# Swapping side chains against a universal stress protein

Our target was a universal stress protein from Haladaptatus, or possibly one domain of it. Its site combined a helical face with the exposed edge of a strand.

The target sequence: MQLLVPVDGSKPSMDAVQYATELVHCYDARLEVVHFRGEKSDIGKEVLTKAREILDKENVDADLRVEINPELDFRPGNRIGNLIIQLVEENEYDHVIMGHHGKGAVDNAIIGSATRRVSRAGTVPVTIIP

The starting binder, an 83-residue miniprotein: MTDDERRRLFRIILPFGAVRRRRRRRRRRAGLPVEDLPPVITIVPFPDGSEVEIYRDSPDEPIILRLPDGRTVALDDDGRVIQ

The binder laid its first helix across target Y19, E22, L23 and C26, and paired its first strand with target V126 to I128. Every structure and outcome here is a model's prediction, with nothing measured in an experiment. A script chose the swaps, and each candidate was compared with the parent, the best design up to that point.

## The helix and the paired strand

We began with I12H, and the complex was predicted to be far more loosely bound. The binder's I12 had rested against target H95 and P125, but with histidine no dependable pose emerged. Perhaps the broad, polar ring fitted that spot poorly.

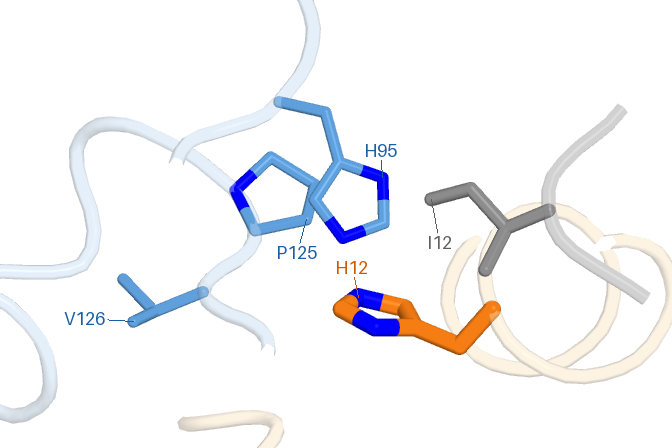
I12H near target H95, P125 and V126, with the old side chain gray, the new one orange and target residues blue. Each close-up shows one of several predicted models, with close polar atoms joined by dashes; the text counts only contacts that most of the models share.

As a result of I41D and P45K, much predicted affinity was lost. Binder I41 had made a backbone hydrogen bond to target I128, while P45 nestled against target G122, V124 and P125. The new placement was uncertain, and either added charge could have been responsible.

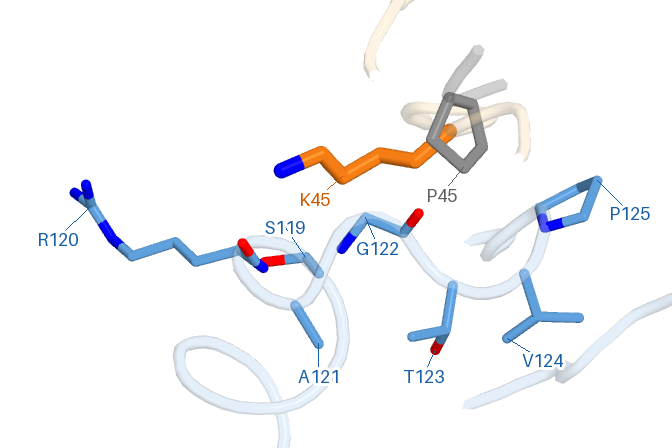
P45K, laid onto the earlier design's pose, beside target S119 to P125.

The candidate with R8I and P45L showed a large loss in computed affinity and could not be placed reliably. The binder's R8 had no lasting target contact, so I would suspect the removal of the well-packed proline, although this pair could not establish that.

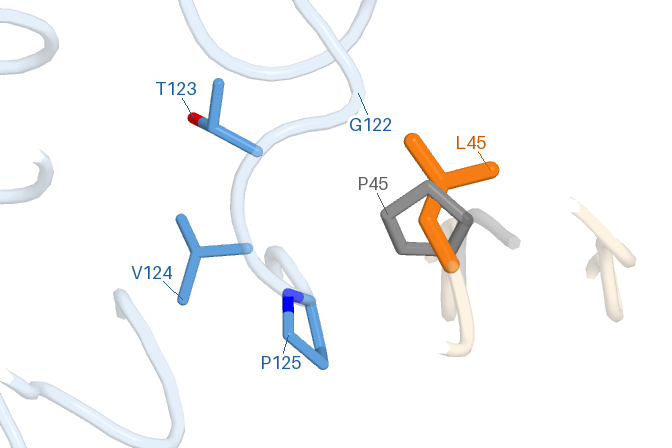
P45L beside target G122, T123, V124 and P125.

V19L with T42V was classed as sharply lowering predicted affinity. Binder V19 had sat among target Y19, E22, L23 and C26, and binder T42 had hydrogen-bonded to target T127. No clear pose remained. Leucine might have crowded the helical face, while valine lacked threonine's hydroxyl.

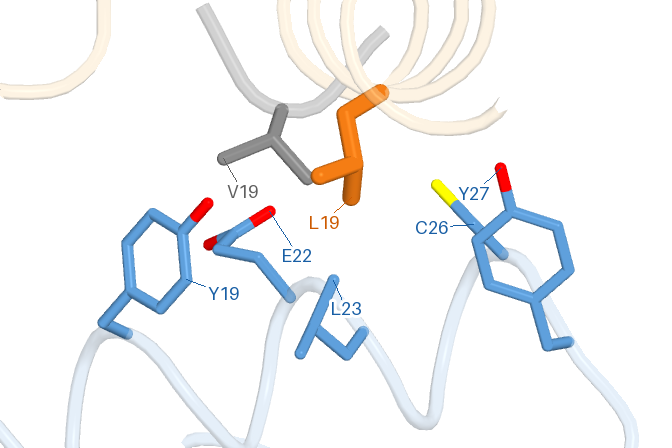
V19L among target Y19, E22, L23, C26 and Y27.

With R23N and V40L, the modelled complex seemed much looser. Both original residues had leaned on target Y19, with R23 also touching target E22 and V40 touching target I129. Shortening one and enlarging the other may have spoiled that fit, but the pose was too uncertain to tell.

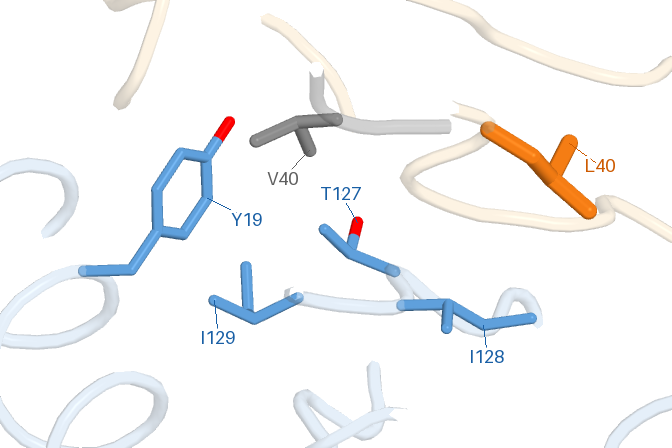
V40L, laid onto the earlier design's pose, near target Y19, T127, I128 and I129.

Swapping in T42I and I43V cost a great deal of predicted affinity and left the binder's position unresolved. These strand residues had hydrogen-bonded to target T127 and, through the backbone, V126. Both replacements generally suit strands, so the missing hydroxyl was again a suspect, though never tested alone.

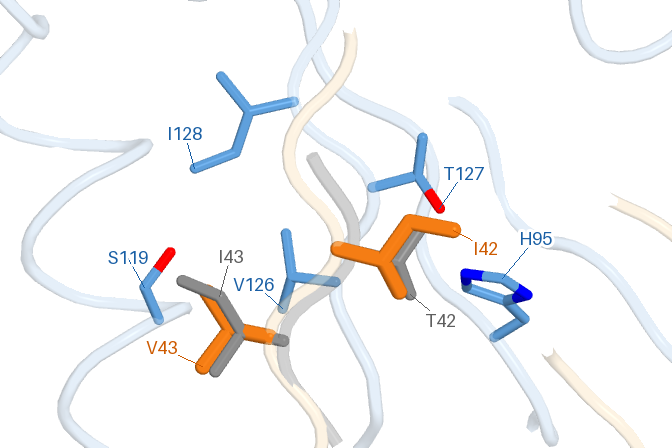
T42I and I43V near target S119, V126, T127 and I128.

V19D, by itself, gave a loss in computed affinity, with no trustworthy pose. Consider the valine's surroundings: target Y19, L23 and C26 were largely nonpolar, and target E22 was acidic. Aspartate would plausibly have been both costly to bury and repelled by its neighbour.

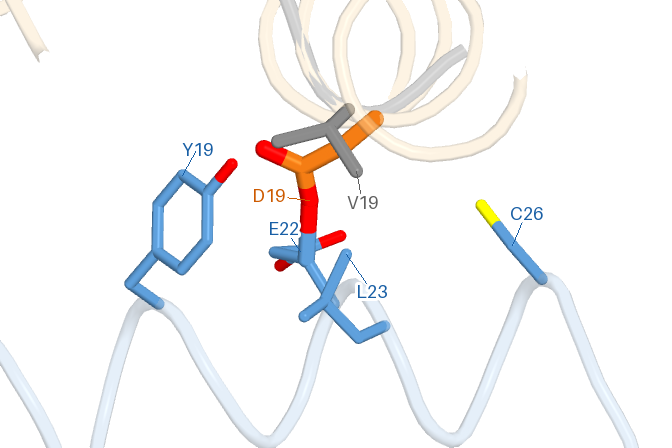
V19D among target Y19, E22, L23 and C26.

## The strand, its flanks and the helix ends

The pair R24V and I41L was predicted to enhance affinity, and this candidate became the parent. Binder position 24 had no persistent target contact before or after, and L41 kept the backbone bond to target I128. The contacts did not explain the gain or say which swap supplied it.

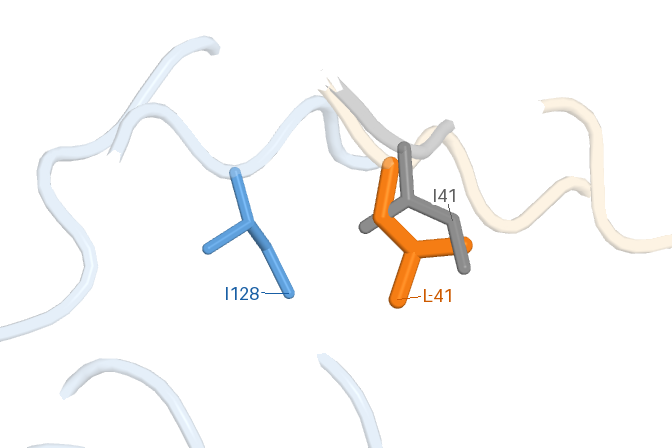
I41L beside target I128.

With P45M, the complex was expected to be far more weakly bound, and its pose became unreliable. Here the proline was changed alone. Its compact, rigid ring probably suited the target's G122 to P125 loop in a way that methionine, and likely lysine and leucine earlier, could not match.

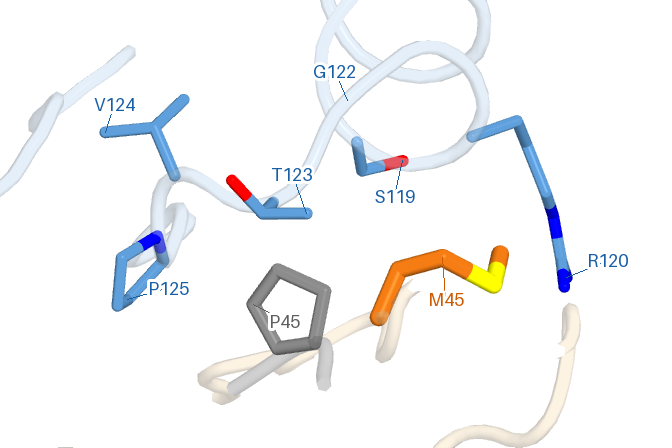
P45M beside target S119, R120 and G122 to P125.

Following R8K and R26H, predicted affinity fell. In this parent, binder R8 touched target P125, and lysine did the same. Binder R26 had packed against target Q18 and formed salt bridges with E22 and E58, whereas histidine only grazed E22. Binder R11 picked up target M1, but the lost charge pairing may have mattered more.

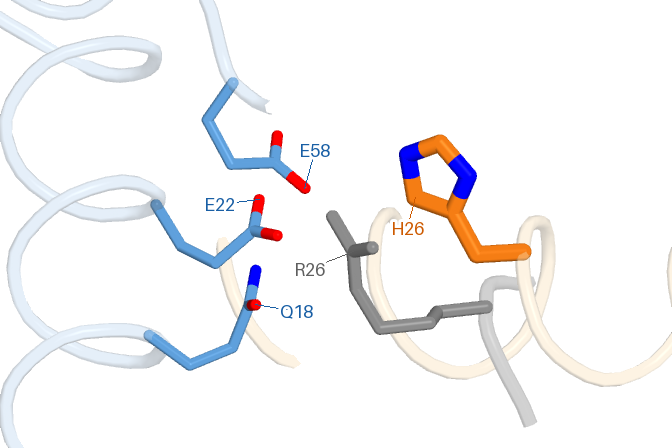
R26H near target Q18, E22 and E58.

I12R together with I43M produced a steep drop in computed affinity and no settled pose. Arginine put a long, charged chain where isoleucine had met target H95 and P125. Methionine, less inclined to form strands, replaced the residue paired with target V126. Either might have done the damage.

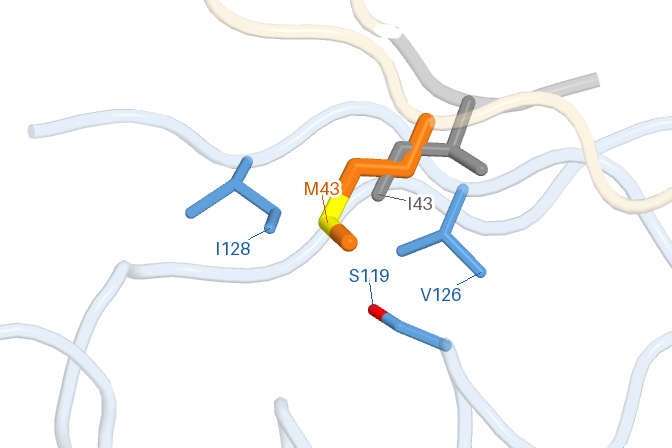
I43M near target S119, V126 and I128.

R8Y with V40P came out as affinity-enhancing in the prediction, giving us a new parent. Binder Y8 still touched target P125, and P40 kept target Y19 while letting go of I129. An aromatic ring can lie well against proline, and P40 may have stiffened the binder's loop, but neither swap was isolated.

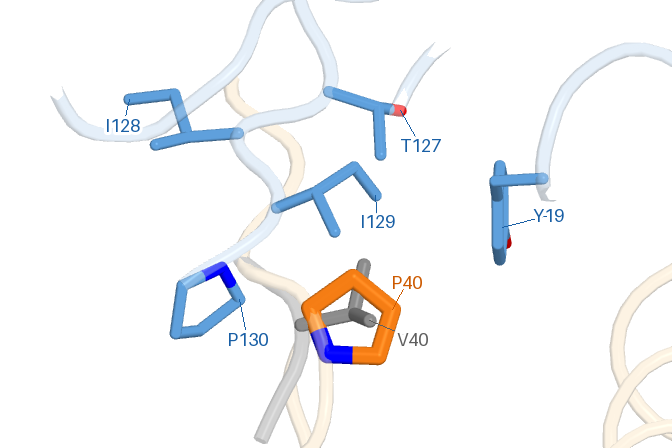
V40P near target Y19 and T127 to P130.

With the binder swap R27Y, the modelled complex seemed more tightly bound, and this too was carried forward. Neither arginine nor tyrosine held a steady contact with the target. Thinning the helix's crowded positive charges might have helped, but the interface itself offered no explanation.

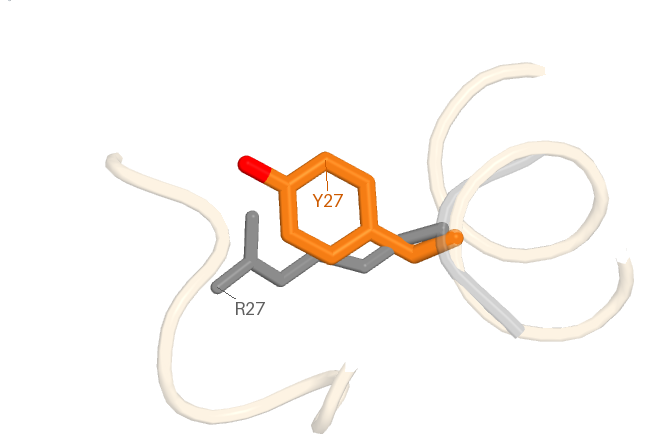
R27Y on the binder, with no target residue close enough to be drawn.

## The helical face and the periphery

After R22N and R26M, predicted affinity dropped heavily. Both binder arginines had formed salt bridges with target E22, and had packed on H25 and Q18 respectively. Now N22 merely brushed target Q18, and M26 brushed D15. Binder P15 gained target C26, but A18 lost it, and V19 lost both C26 and L23. The arginines had probably helped hold the helix in place.

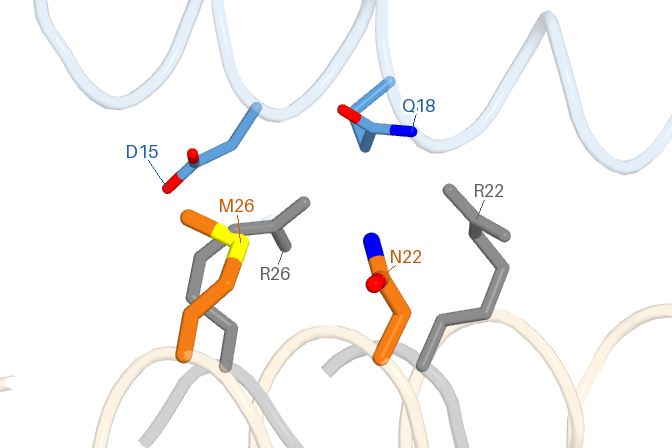
R22N and R26M near target D15 and Q18, with the old binder laid onto the new pose.

S50T showed essentially no change in computed affinity, so the parent stayed. This position, on the binder's second strand, had no regular target contact with either residue, and an extra methyl group presumably mattered little.

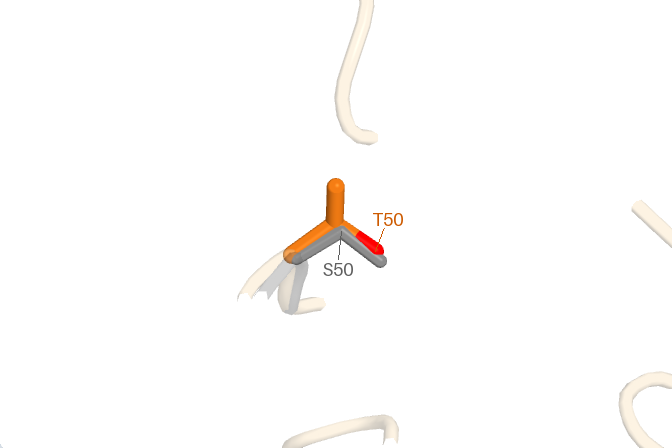
S50T, with no target residue near enough to be drawn.

I12N with P15I was predicted to roughly preserve affinity and was not kept. Binder N12 still met target P125, and I15 still met target L23 and Y27. Elsewhere, binder R22 gained target C26 and P38 gained D15 and I129, while V19, T42 and V44 lost packing on target C26, T127 and P125 respectively. Since polar asparagine was tolerated in this pairing, the earlier trouble at position 12 may have reflected size or shape.

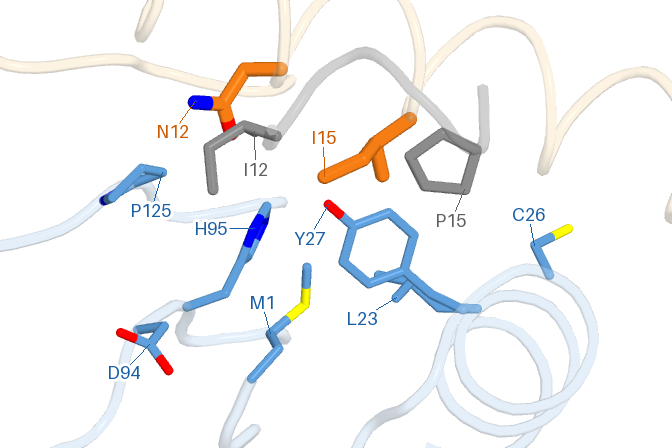
I12N and P15I near target L23, C26, Y27, H95 and P125.

With R23W and I43V, the predicted complex seemed far looser. Binder V43 retained the backbone bond to target V126, but W23 lacked arginine's contact with target Y19. Binder A18 and V19 also came off target C26, and R26 lost its salt bridge to E22. That suggested a disturbed helix, without clearing the strand swap.

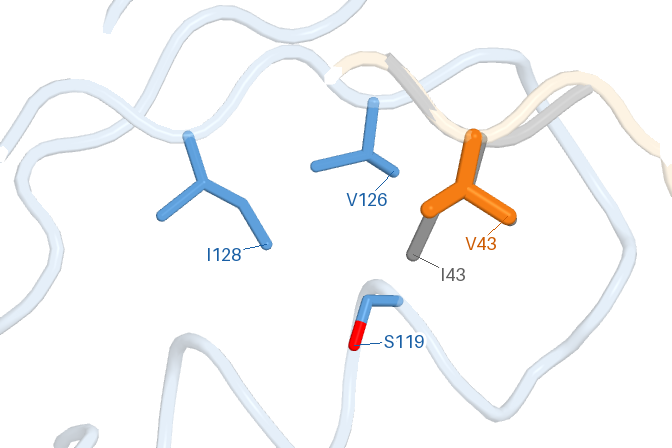
I43V near target S119, V126 and I128.

As a result of R22H and R23V, much computed affinity was lost. Binder H22 still touched target E22, with a hydrogen bond in place of the salt bridge, but lost H25, and V23 no longer held target Y19. Binder I12 also left target P125, and R26 left Q18. The shorter side chains apparently could not stand in for arginine's reach and charge.

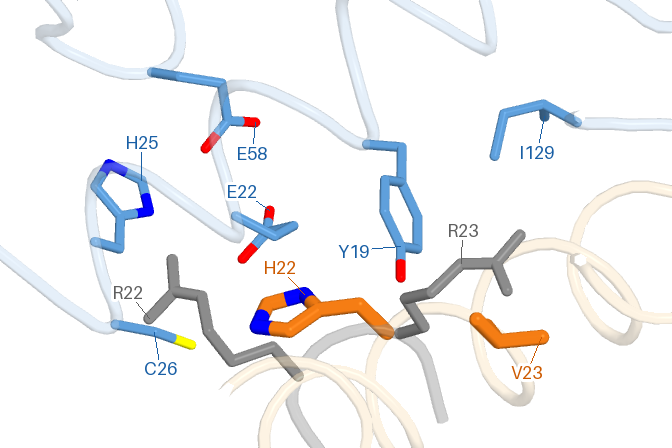
R22H and R23V near target Y19, E22, H25, C26 and E58.

## The whole interface

The best design was the R27Y candidate, carrying R8Y, R24V, R27Y, V40P and I41L. Its predicted binding was far better than the starting binder's, and its interface was modelled with confidence.

Its sequence: MTDDERRYLFRIILPFGAVRRRRVRRYRRAGLPVEDLPPPLTIVPFPDGSEVEIYRDSPDEPIILRLPDGRTVALDDDGRVIQ

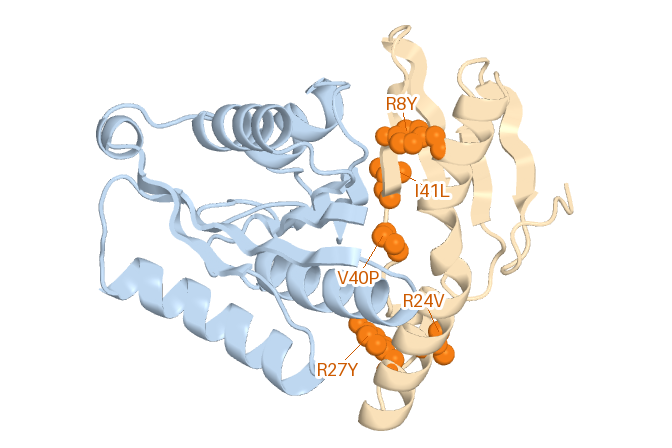
The final complex, with the target pale blue, the binder pale orange and the side chains that differ from the start as orange spheres.

So what did this target want? On the binder's helix, the predictions favored a compact, nonpolar V19 among target Y19, L23 and C26. They favored long, positive side chains at 22 and 26 to pair with target E22, and R23 lying against target Y19, although those arginines were only changed in double swaps.

On the binder's strand, they favored backbone pairing from L41 and I43 to target I128 and V126, probably a hydroxyl at 42 for target T127, and, most clearly, proline at 45 against the target's loop. Tyrosine at 8 and proline at 40 did well together, as did valine at 24 and leucine at 41, and tyrosine at 27 helped without a steady contact. The predictions argued against an acid at 19, bulky polar residues at 12, long side chains at 45, and stripping the arginines from the helix's contact face.